# Antibody swaps on the helices and loops of ribonuclease VapC

The surface that this antibody Fv covered on bacterial ribonuclease VapC was built from helices and the loops leaving them. On one side lay the N-terminal helix, ending in a short acidic turn. Beside it ran a loop of glutamine, arginine, phenylalanine and glycine, flanked by helical residues.

Target sequence: MIIDTSALIAVLTGEEGSEALVEAIVAERGGIPAPAMVEFVRVASNQRFGLRAEAEDMLAKFERRGCATLAFTHDHARIANEAEPLYGSGNGNGGPLNLLDLMVYAVARERGEPLLCTGKDFAVTDIALHKASRPW

Starting Fv: VH: EVQLVESGAEVKKPGSSVKVSCKASGGTFSAKFISWVRQAPGQGLEWMGRILPSRGVTRYAQKFQGRVTITADESTSTAYMELSSLRSEDTAVYYCARIDAGYHDEYKDYWGQGTTVTVSS VL: QSALTQPASVSGSLGQSVTISCTGTSSDVEDLVNPSWYQQHPGKAPNLMIYDNKRQSGVSNRFSGSKSGNTASLTISGLQAEDEADYYCSSYLPEGKKVFGGGTKLTVL

Folding the sequences together gives this model.
Amino acid sequence: MIIDTSALIAVLTGEEGSEALVEAIVAERGGIPAPAMVEFVRVASNQRFGLRAEAEDMLAKFERRGCATLAFTHDHARIANEAEPLYGSGNGNGGPLNLLDLMVYAVARERGEPLLCTGKDFAVTDIALHKASRPW
Amino acid sequence: EVQLVESGAEVKKPGSSVKVSCKASGGTFSAKFISWVRQAPGQGLEWMGRILPSRGVTRYAQKFQGRVTITADESTSTAYMELSSLRSEDTAVYYCARIDAGYHDEYKDYWGQGTTVTVSS
Amino acid sequence: QSALTQPASVSGSLGQSVTISCTGTSSDVEDLVNPSWYQQHPGKAPNLMIYDNKRQSGVSNRFSGSKSGNTASLTISGLQAEDEADYYCSSYLPEGKKVFGGGTKLTVL
């Protein structure tokens, strides 16, 4: 499965259902798109969160359990650009996916793997969601 | 309509400890930061520390390091602040506050009603 | 001694504007992080008015915040009697810690 930033934040803060997210990530050796990793550490580093060290430790633990960081490639850029008029929130398109969401979408779409996420944004796209996702 | 309800006023002797409770309702508790802020009579606001209940991760202001302990009980949606080795200058109103640290774009604080702690012999 | 310095008091007449400053004064607060402004009436809990220069829901557009370097400013235009209160600034410190300024008493003349 492909791991979105929203799932990583849910694990970091211990949201409801986060134990099931951890179990899925470890059991399936989930892949983290590089853009999602950057976003996750940046959000955790926000002073009001103040959880950067905890976020870095969490990523290191997932890496030791066999989770991979996935590159963002030229093919992913092409897929993200094609998806922008359909699902993008910019340029007046009115969709739910910001720039980083489109990048995560593209990695999941290219690999044909379900997305592990929380929140509503990806639920209205053509991406399959992992059963442990919380799309509300 | 998140609500924070604190325990009742307390009178304490110097050298003792006080433990104030803060019960949250009307929203999620475990994944939200709970902070403690005090205000002595006629004085300003003073941040004491915070907890993330789901993780038990705490942060304390340097002034209170070693005297303050902040805890949480997820099963009762209740946070606690314990201040030890009380002195007369610890007489204050003690507020709990929930800072909405959500990943999404809304930011809003919720405050308890305050708990008066009086330290006198 | 607070790491954030505010004037002890300010005053203004009904209908005028006032500005309250908040300046980082220690090595721990060399730049303000997510500066916030709280209003407190006597006997009540603080009320968040401005977060990171953004007015909170239900707060009059007479209140505005700005920041330049290590100084944040709260401006209240069209002063009304109910604006008479204590005002506190705050900033985040590293690792999710927070600090408040010493407070400013606003008197409406």

Every verdict on binding here came from a computed assessment of a modelled structure, and nothing was measured. Binder residues carry H: for the heavy chain or L: for the light chain, and residues without a prefix belong to the target. Numbering is sequential along each chain and follows no antibody scheme. Each variant was made from, and compared with, the best design so far, called the parent.

## The Q47 to E54 stretch and its neighbours

The first swap was L:G96T in CDR-L3, where the glycine shared a backbone hydrogen bond with Q47. The predicted hold on the target came out neither tighter nor looser, so the parent stayed. Threonine also bonded to the Q47 backbone and rested against Q47 and G50, while H:L52 and H:V57 reached L51. Other contacts went, including the salt bridge from H:R59 to E54, so gains and losses may have cancelled.

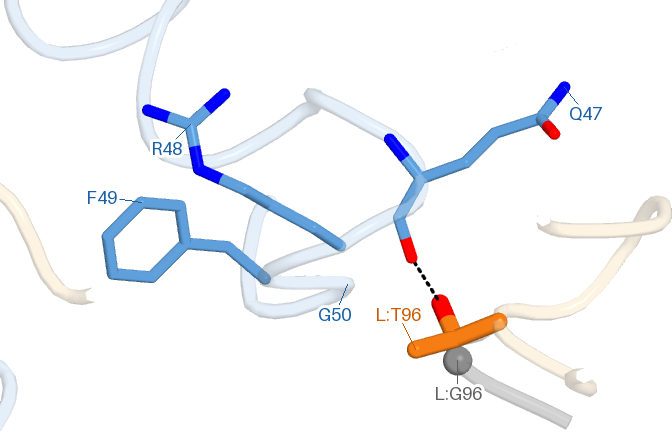
L:G96T, with the old residue in gray, the new one in orange, and target residues Q47, R48, F49 and G50 in blue. Here and below, any dashes link polar atoms that lie close in one sampled model; some don't hold up in repeat predictions, and the text doesn't count them.

H:R59W replaced the CDR-H2 arginine that formed that salt bridge and hydrogen-bonded to the G50 backbone. The prediction marked it affinity-neutral, and it was not kept. Tryptophan gave up those polar interactions and lay against G50 and L51 instead. Nonpolar contact could apparently stand in for the charge pair here.

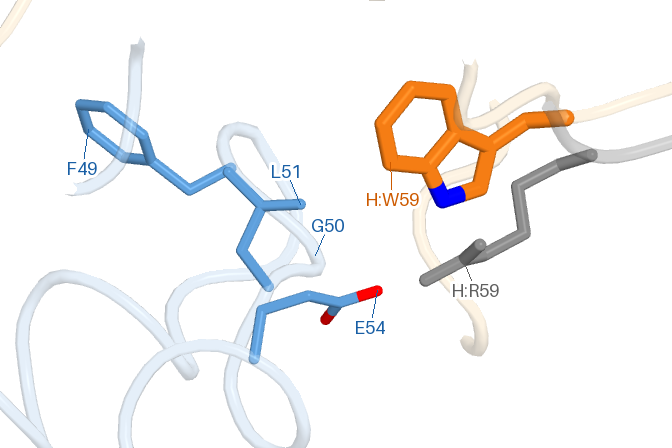
H:R59W beside target residues F49, G50, L51 and E54.

The next variant combined H:R55M with H:A101D. In CDR-H2, the arginine had touched L12 and hydrogen-bonded to the backbone of V11 and L12. In CDR-H3, the alanine's backbone had bonded to R48. Where both swaps were made, predicted affinity fell sharply.

Methionine kept the L12 contact without the hydrogen bonds, aspartate only grazed R48 and F49, and H:F33 came off L51. Arginine suits the exposed carbonyls at a helix end, and a carboxylate is costly to bury without a good partner. Either swap could therefore have done the damage, and neither was tried alone.

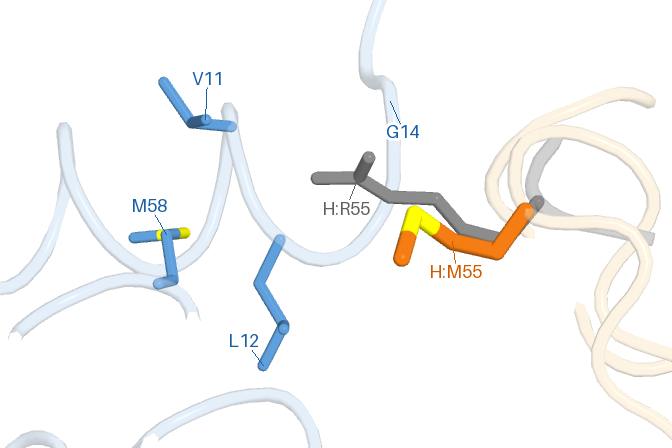
H:R55M with target residues V11, L12, G14 and M58.

## Around T13 and L51

H:A31G removed the methyl group of a CDR-H1 alanine that sat against T13 and E15. The modelled hold became tighter, and this variant became the parent. Glycine made backbone-to-backbone hydrogen bonds with T13 and G14, and H:L52 settled onto T13 and L51, although H:S54 lost its packing with G14. The gain probably came from how the binder's loops sat against the end of the helix, more than from side-chain size as such.

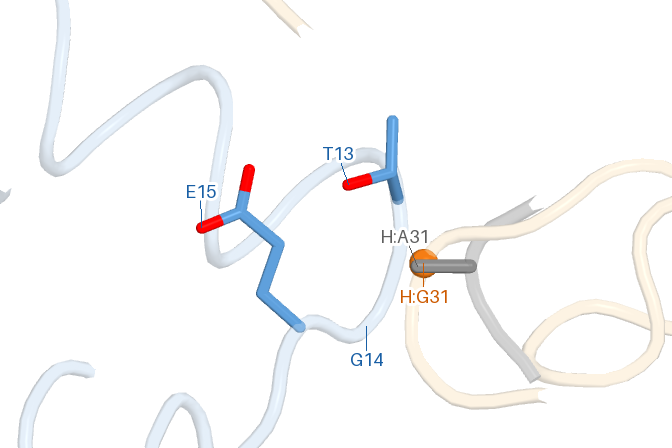
H:A31G next to target residues T13, G14 and E15.

H:F33K changed a CDR-H1 phenylalanine whose ring lay against F49 and L51. The computed verdict was affinity-reducing. Lysine found a hydrogen bond to the R48 backbone but no longer covered those hydrophobic side chains. A polar bond from a flexible, charged residue was likely poor payment for the lost aromatic packing.

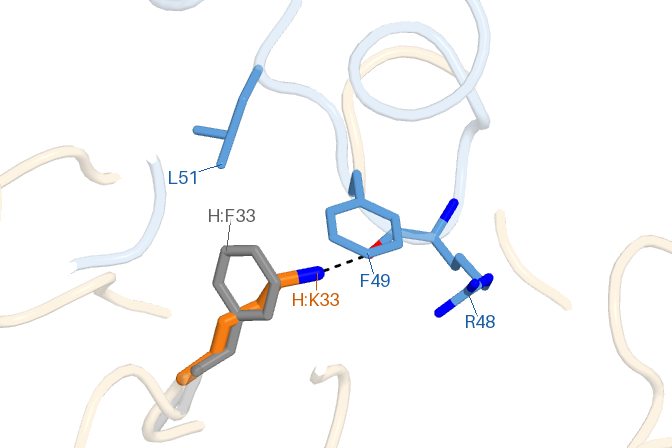
H:F33K with target residues R48, F49 and L51.

In CDR-H2, H:L52Y replaced the leucine that now spanned T13 and L51. With this swap, predicted affinity slipped. Tyrosine kept that packing and added hydrogen bonds to the side chain and backbone of T13. Elsewhere, H:S54 engaged G14, and a backbone bond to Q47 passed from L:G96 to L:E95. These contacts did not explain the decline, though the larger ring may have strained a fit that suited leucine.

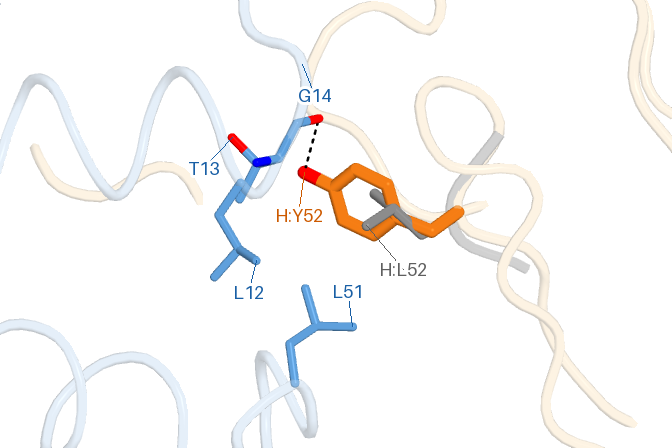
H:L52Y among target residues L12, T13, G14 and L51.

## CDR-H3 and CDR-L3 at Q47, R48 and F49

H:G102V added a branched side chain to a CDR-H3 position that only brushed R48 and F49. The expected hold was about the same, and the parent was retained. Valine made equally faint contact, so the extra carbons seemed to find nothing useful to cover. The salt bridge from H:R59 to E54 disappeared, again at no evident cost.

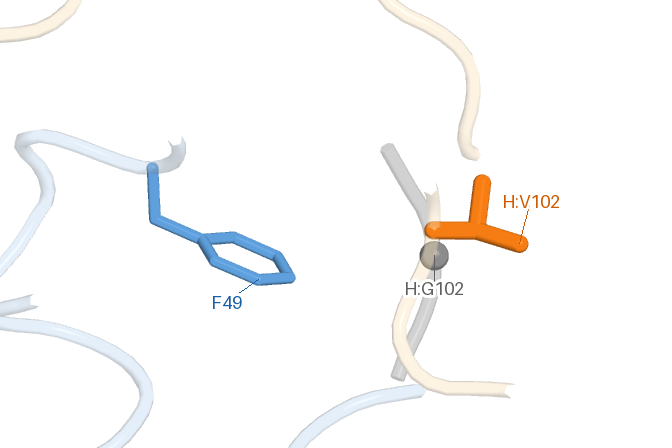
H:G102V near target residue F49.

H:R59K and L:Y92V were made together. The arginine had engaged the G50 backbone and E54, while the CDR-L3 tyrosine had leaned on Q47 and R48. The pair was predicted to be affinity-reducing.

Lysine hardly reached G50, and valine touched Q47 but not R48, although the H:G102 backbone gained a bond to R48. The earlier tolerance of tryptophan at H:59 made the lost tyrosine ring a reasonable suspect. However, lysine supplied none of tryptophan's replacement packing, so the blame could not be assigned.

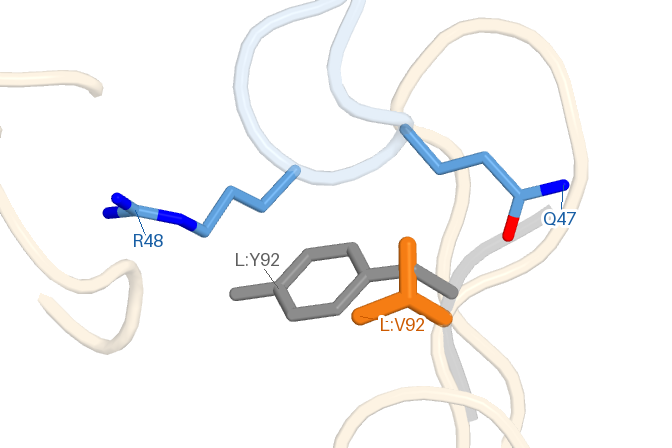
L:Y92V beside target residues Q47 and R48.

L:P94G exchanged a CDR-L3 proline that rested on Q47. Where this swap was made, computed affinity was preserved, and the parent stayed as it was. Glycine bonded to Q47 through its backbone and H:G102 did the same to R48, while H:R59 lost its salt bridge. It looked like a roughly even trade.

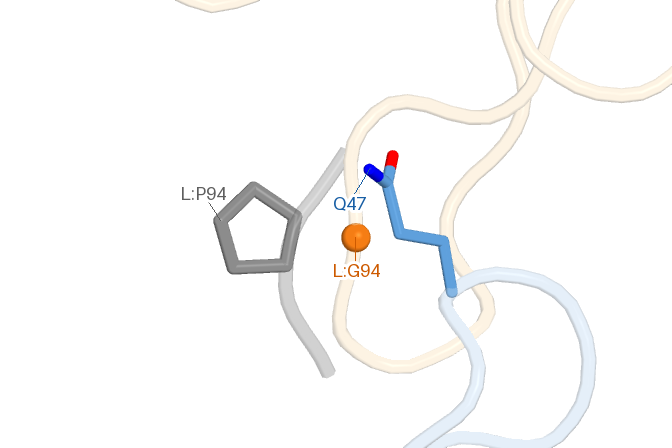
L:P94G with target residue Q47.

## The rim of the interface

H:E106D shortened an acidic CDR-H3 side chain that had no lasting contact with the target. The predicted effect was a tighter hold, and the swap joined H:A31G in the parent. Aspartate made no lasting contact either, but the H:G102 backbone gained its bond to R48. That bond had also appeared in variants that did not improve, so it was not a sufficient explanation. The shorter side chain may have favored a useful shape of CDR-H3.

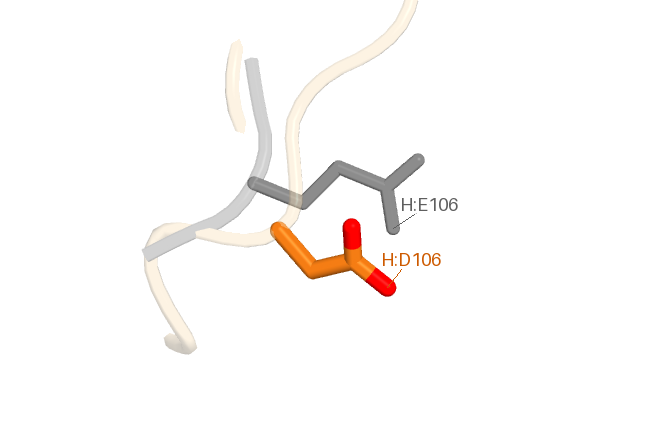
H:E106D, with no target residue close enough to be drawn.

L:D31N turned a CDR-L1 aspartate, also without steady target contact, into its neutral amide. The prediction classed it as affinity-reducing. Asparagine likewise stayed off the target, and the only new contact was H:Y107 against R48, which did not account for the result. The negative charge might have supported the loop or acted electrostatically from a distance.

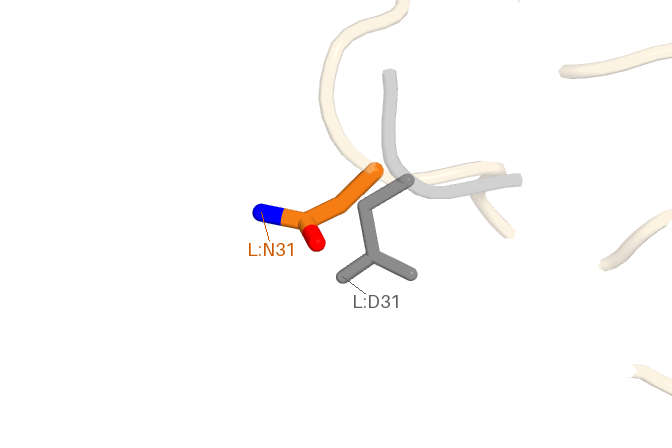
L:D31N, with no target residue within drawing range.

H:G31L revisited CDR-H1, where the glycine's backbone in this parent bonded to that of G14. With leucine there, modelled affinity held steady, and the glycine was retained. Leucine had no stable target contact, but its neighbours took over: H:S30 hydrogen-bonded to G14 and E16, and H:K32 lay against E15. Meanwhile, H:S54 lost its bond to T13 and L:Y92 its contact with Q47. The loop apparently had more than one workable way to meet the acidic turn.

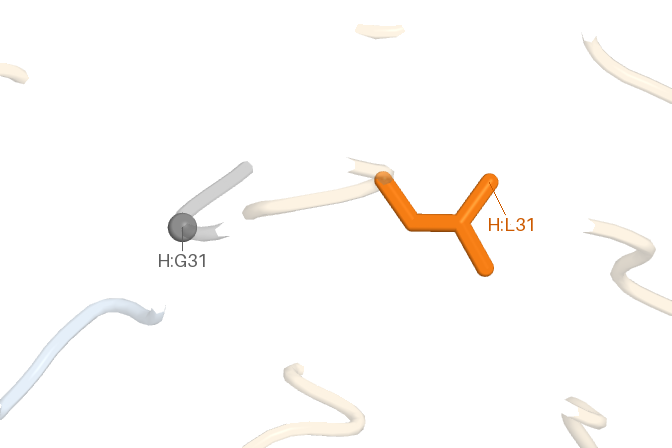
H:G31L, with the old binder laid onto the new pose and no target residue near enough to be drawn.

## CDR-H3 and CDR-L3, from Q47 to the N-terminal helix

Another variant paired H:D109E with L:P94G. The CDR-H3 aspartate had no persistent target contact, and the proline by now only skimmed Q47. Together the swaps tightened the predicted hold, and both were carried forward.

Glutamate stayed off the target, while the glycine backbone bonded to Q47. H:A101 closed onto R48 and F49, and H:S54 onto G14. In exchange, H:R50 lost its bond to the R48 backbone, H:R55 its packing with L12, and L:Y92 its contact with R48. L:P94G alone had been neutral, which hinted at a role for H:D109E or for the combination. That comparison used an earlier parent, though, so neither swap could take sole credit.

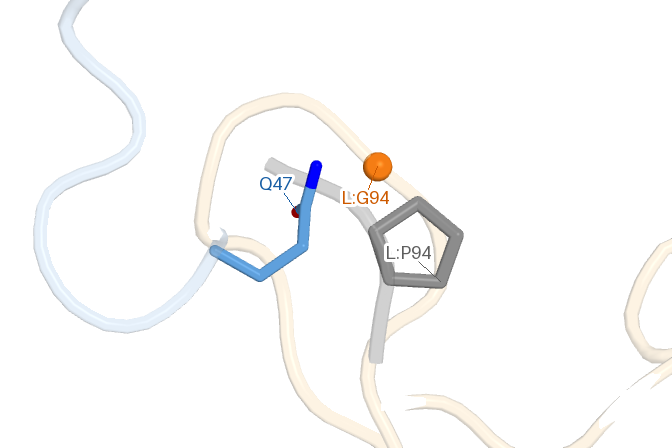
L:P94G, from the paired variant, beside target residue Q47.

H:Y103E replaced the CDR-H3 tyrosine that nestled against T5, S6, I9 and V43. Where this swap was made, predicted affinity dropped steeply. Glutamate left that helical surface and scarcely reached R48, and neighbouring H:H104 lost its hydrogen bonds and packing with T118. The ring probably anchored this part of CDR-H3 on a largely uncharged patch, a job for which a carboxylate was poorly suited.

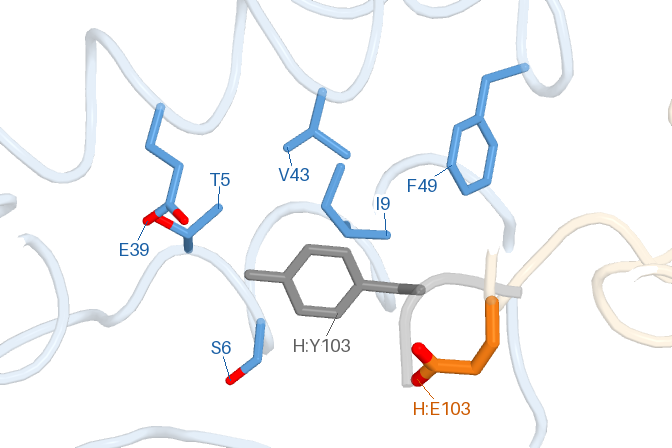
H:Y103E with target residues T5, S6, I9, E39, V43 and F49.

## The whole interface

The best design carried H:A31G, H:E106D, H:D109E and L:P94G. Its predicted binding was far better than that of the start, and its interface was modelled with confidence.

Final Fv: VH: EVQLVESGAEVKKPGSSVKVSCKASGGTFSGKFISWVRQAPGQGLEWMGRILPSRGVTRYAQKFQGRVTITADESTSTAYMELSSLRSEDTAVYYCARIDAGYHDDYKEYWGQGTTVTVSS VL: QSALTQPASVSGSLGQSVTISCTGTSSDVEDLVNPSWYQQHPGKAPNLMIYDNKRQSGVSNRFSGSKSGNTASLTISGLQAEDEADYYCSSYLGEGKKVFGGGTKLTVL

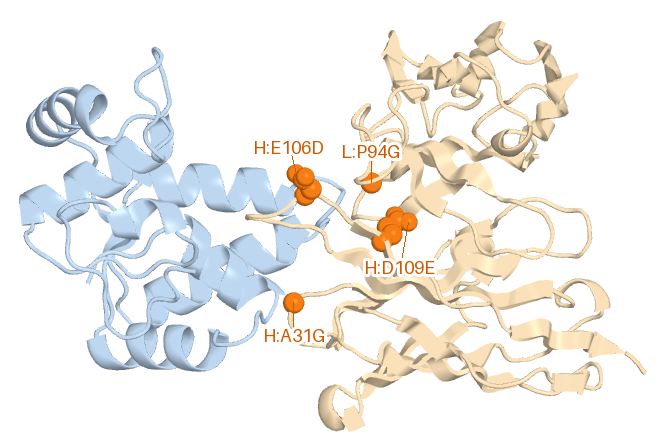
The whole final complex, with the target in pale blue, the binder in pale orange, and the side chains that differ from the start as orange spheres.

The predictions favored an aromatic ring at H:103 against T5, S6, I9 and V43, another at H:33 over F49 and L51, and leucine over tyrosine at H:52 between T13 and L51. Paired swaps gave less direct support for arginine at H:55 by the helix end, a small uncharged residue at H:101 beside R48, and tyrosine at L:92 by Q47.

Around those positions, the favored design used backbone hydrogen bonds, from H:G31 to G14, from CDR-H3 to R48, and from CDR-L3 to Q47. Away from direct contact, the predictions preferred aspartate at H:106 and L:31, and supported glutamate at H:109 in company with glycine at L:94. The single swaps tried at H:59, H:102 and L:96 were tolerated without benefit. The main things to avoid were charged replacements for the aromatics at H:33 and H:103, the H:R55M and H:A101D pair, and the assumption that extra hydrogen bonds meant tighter predicted binding.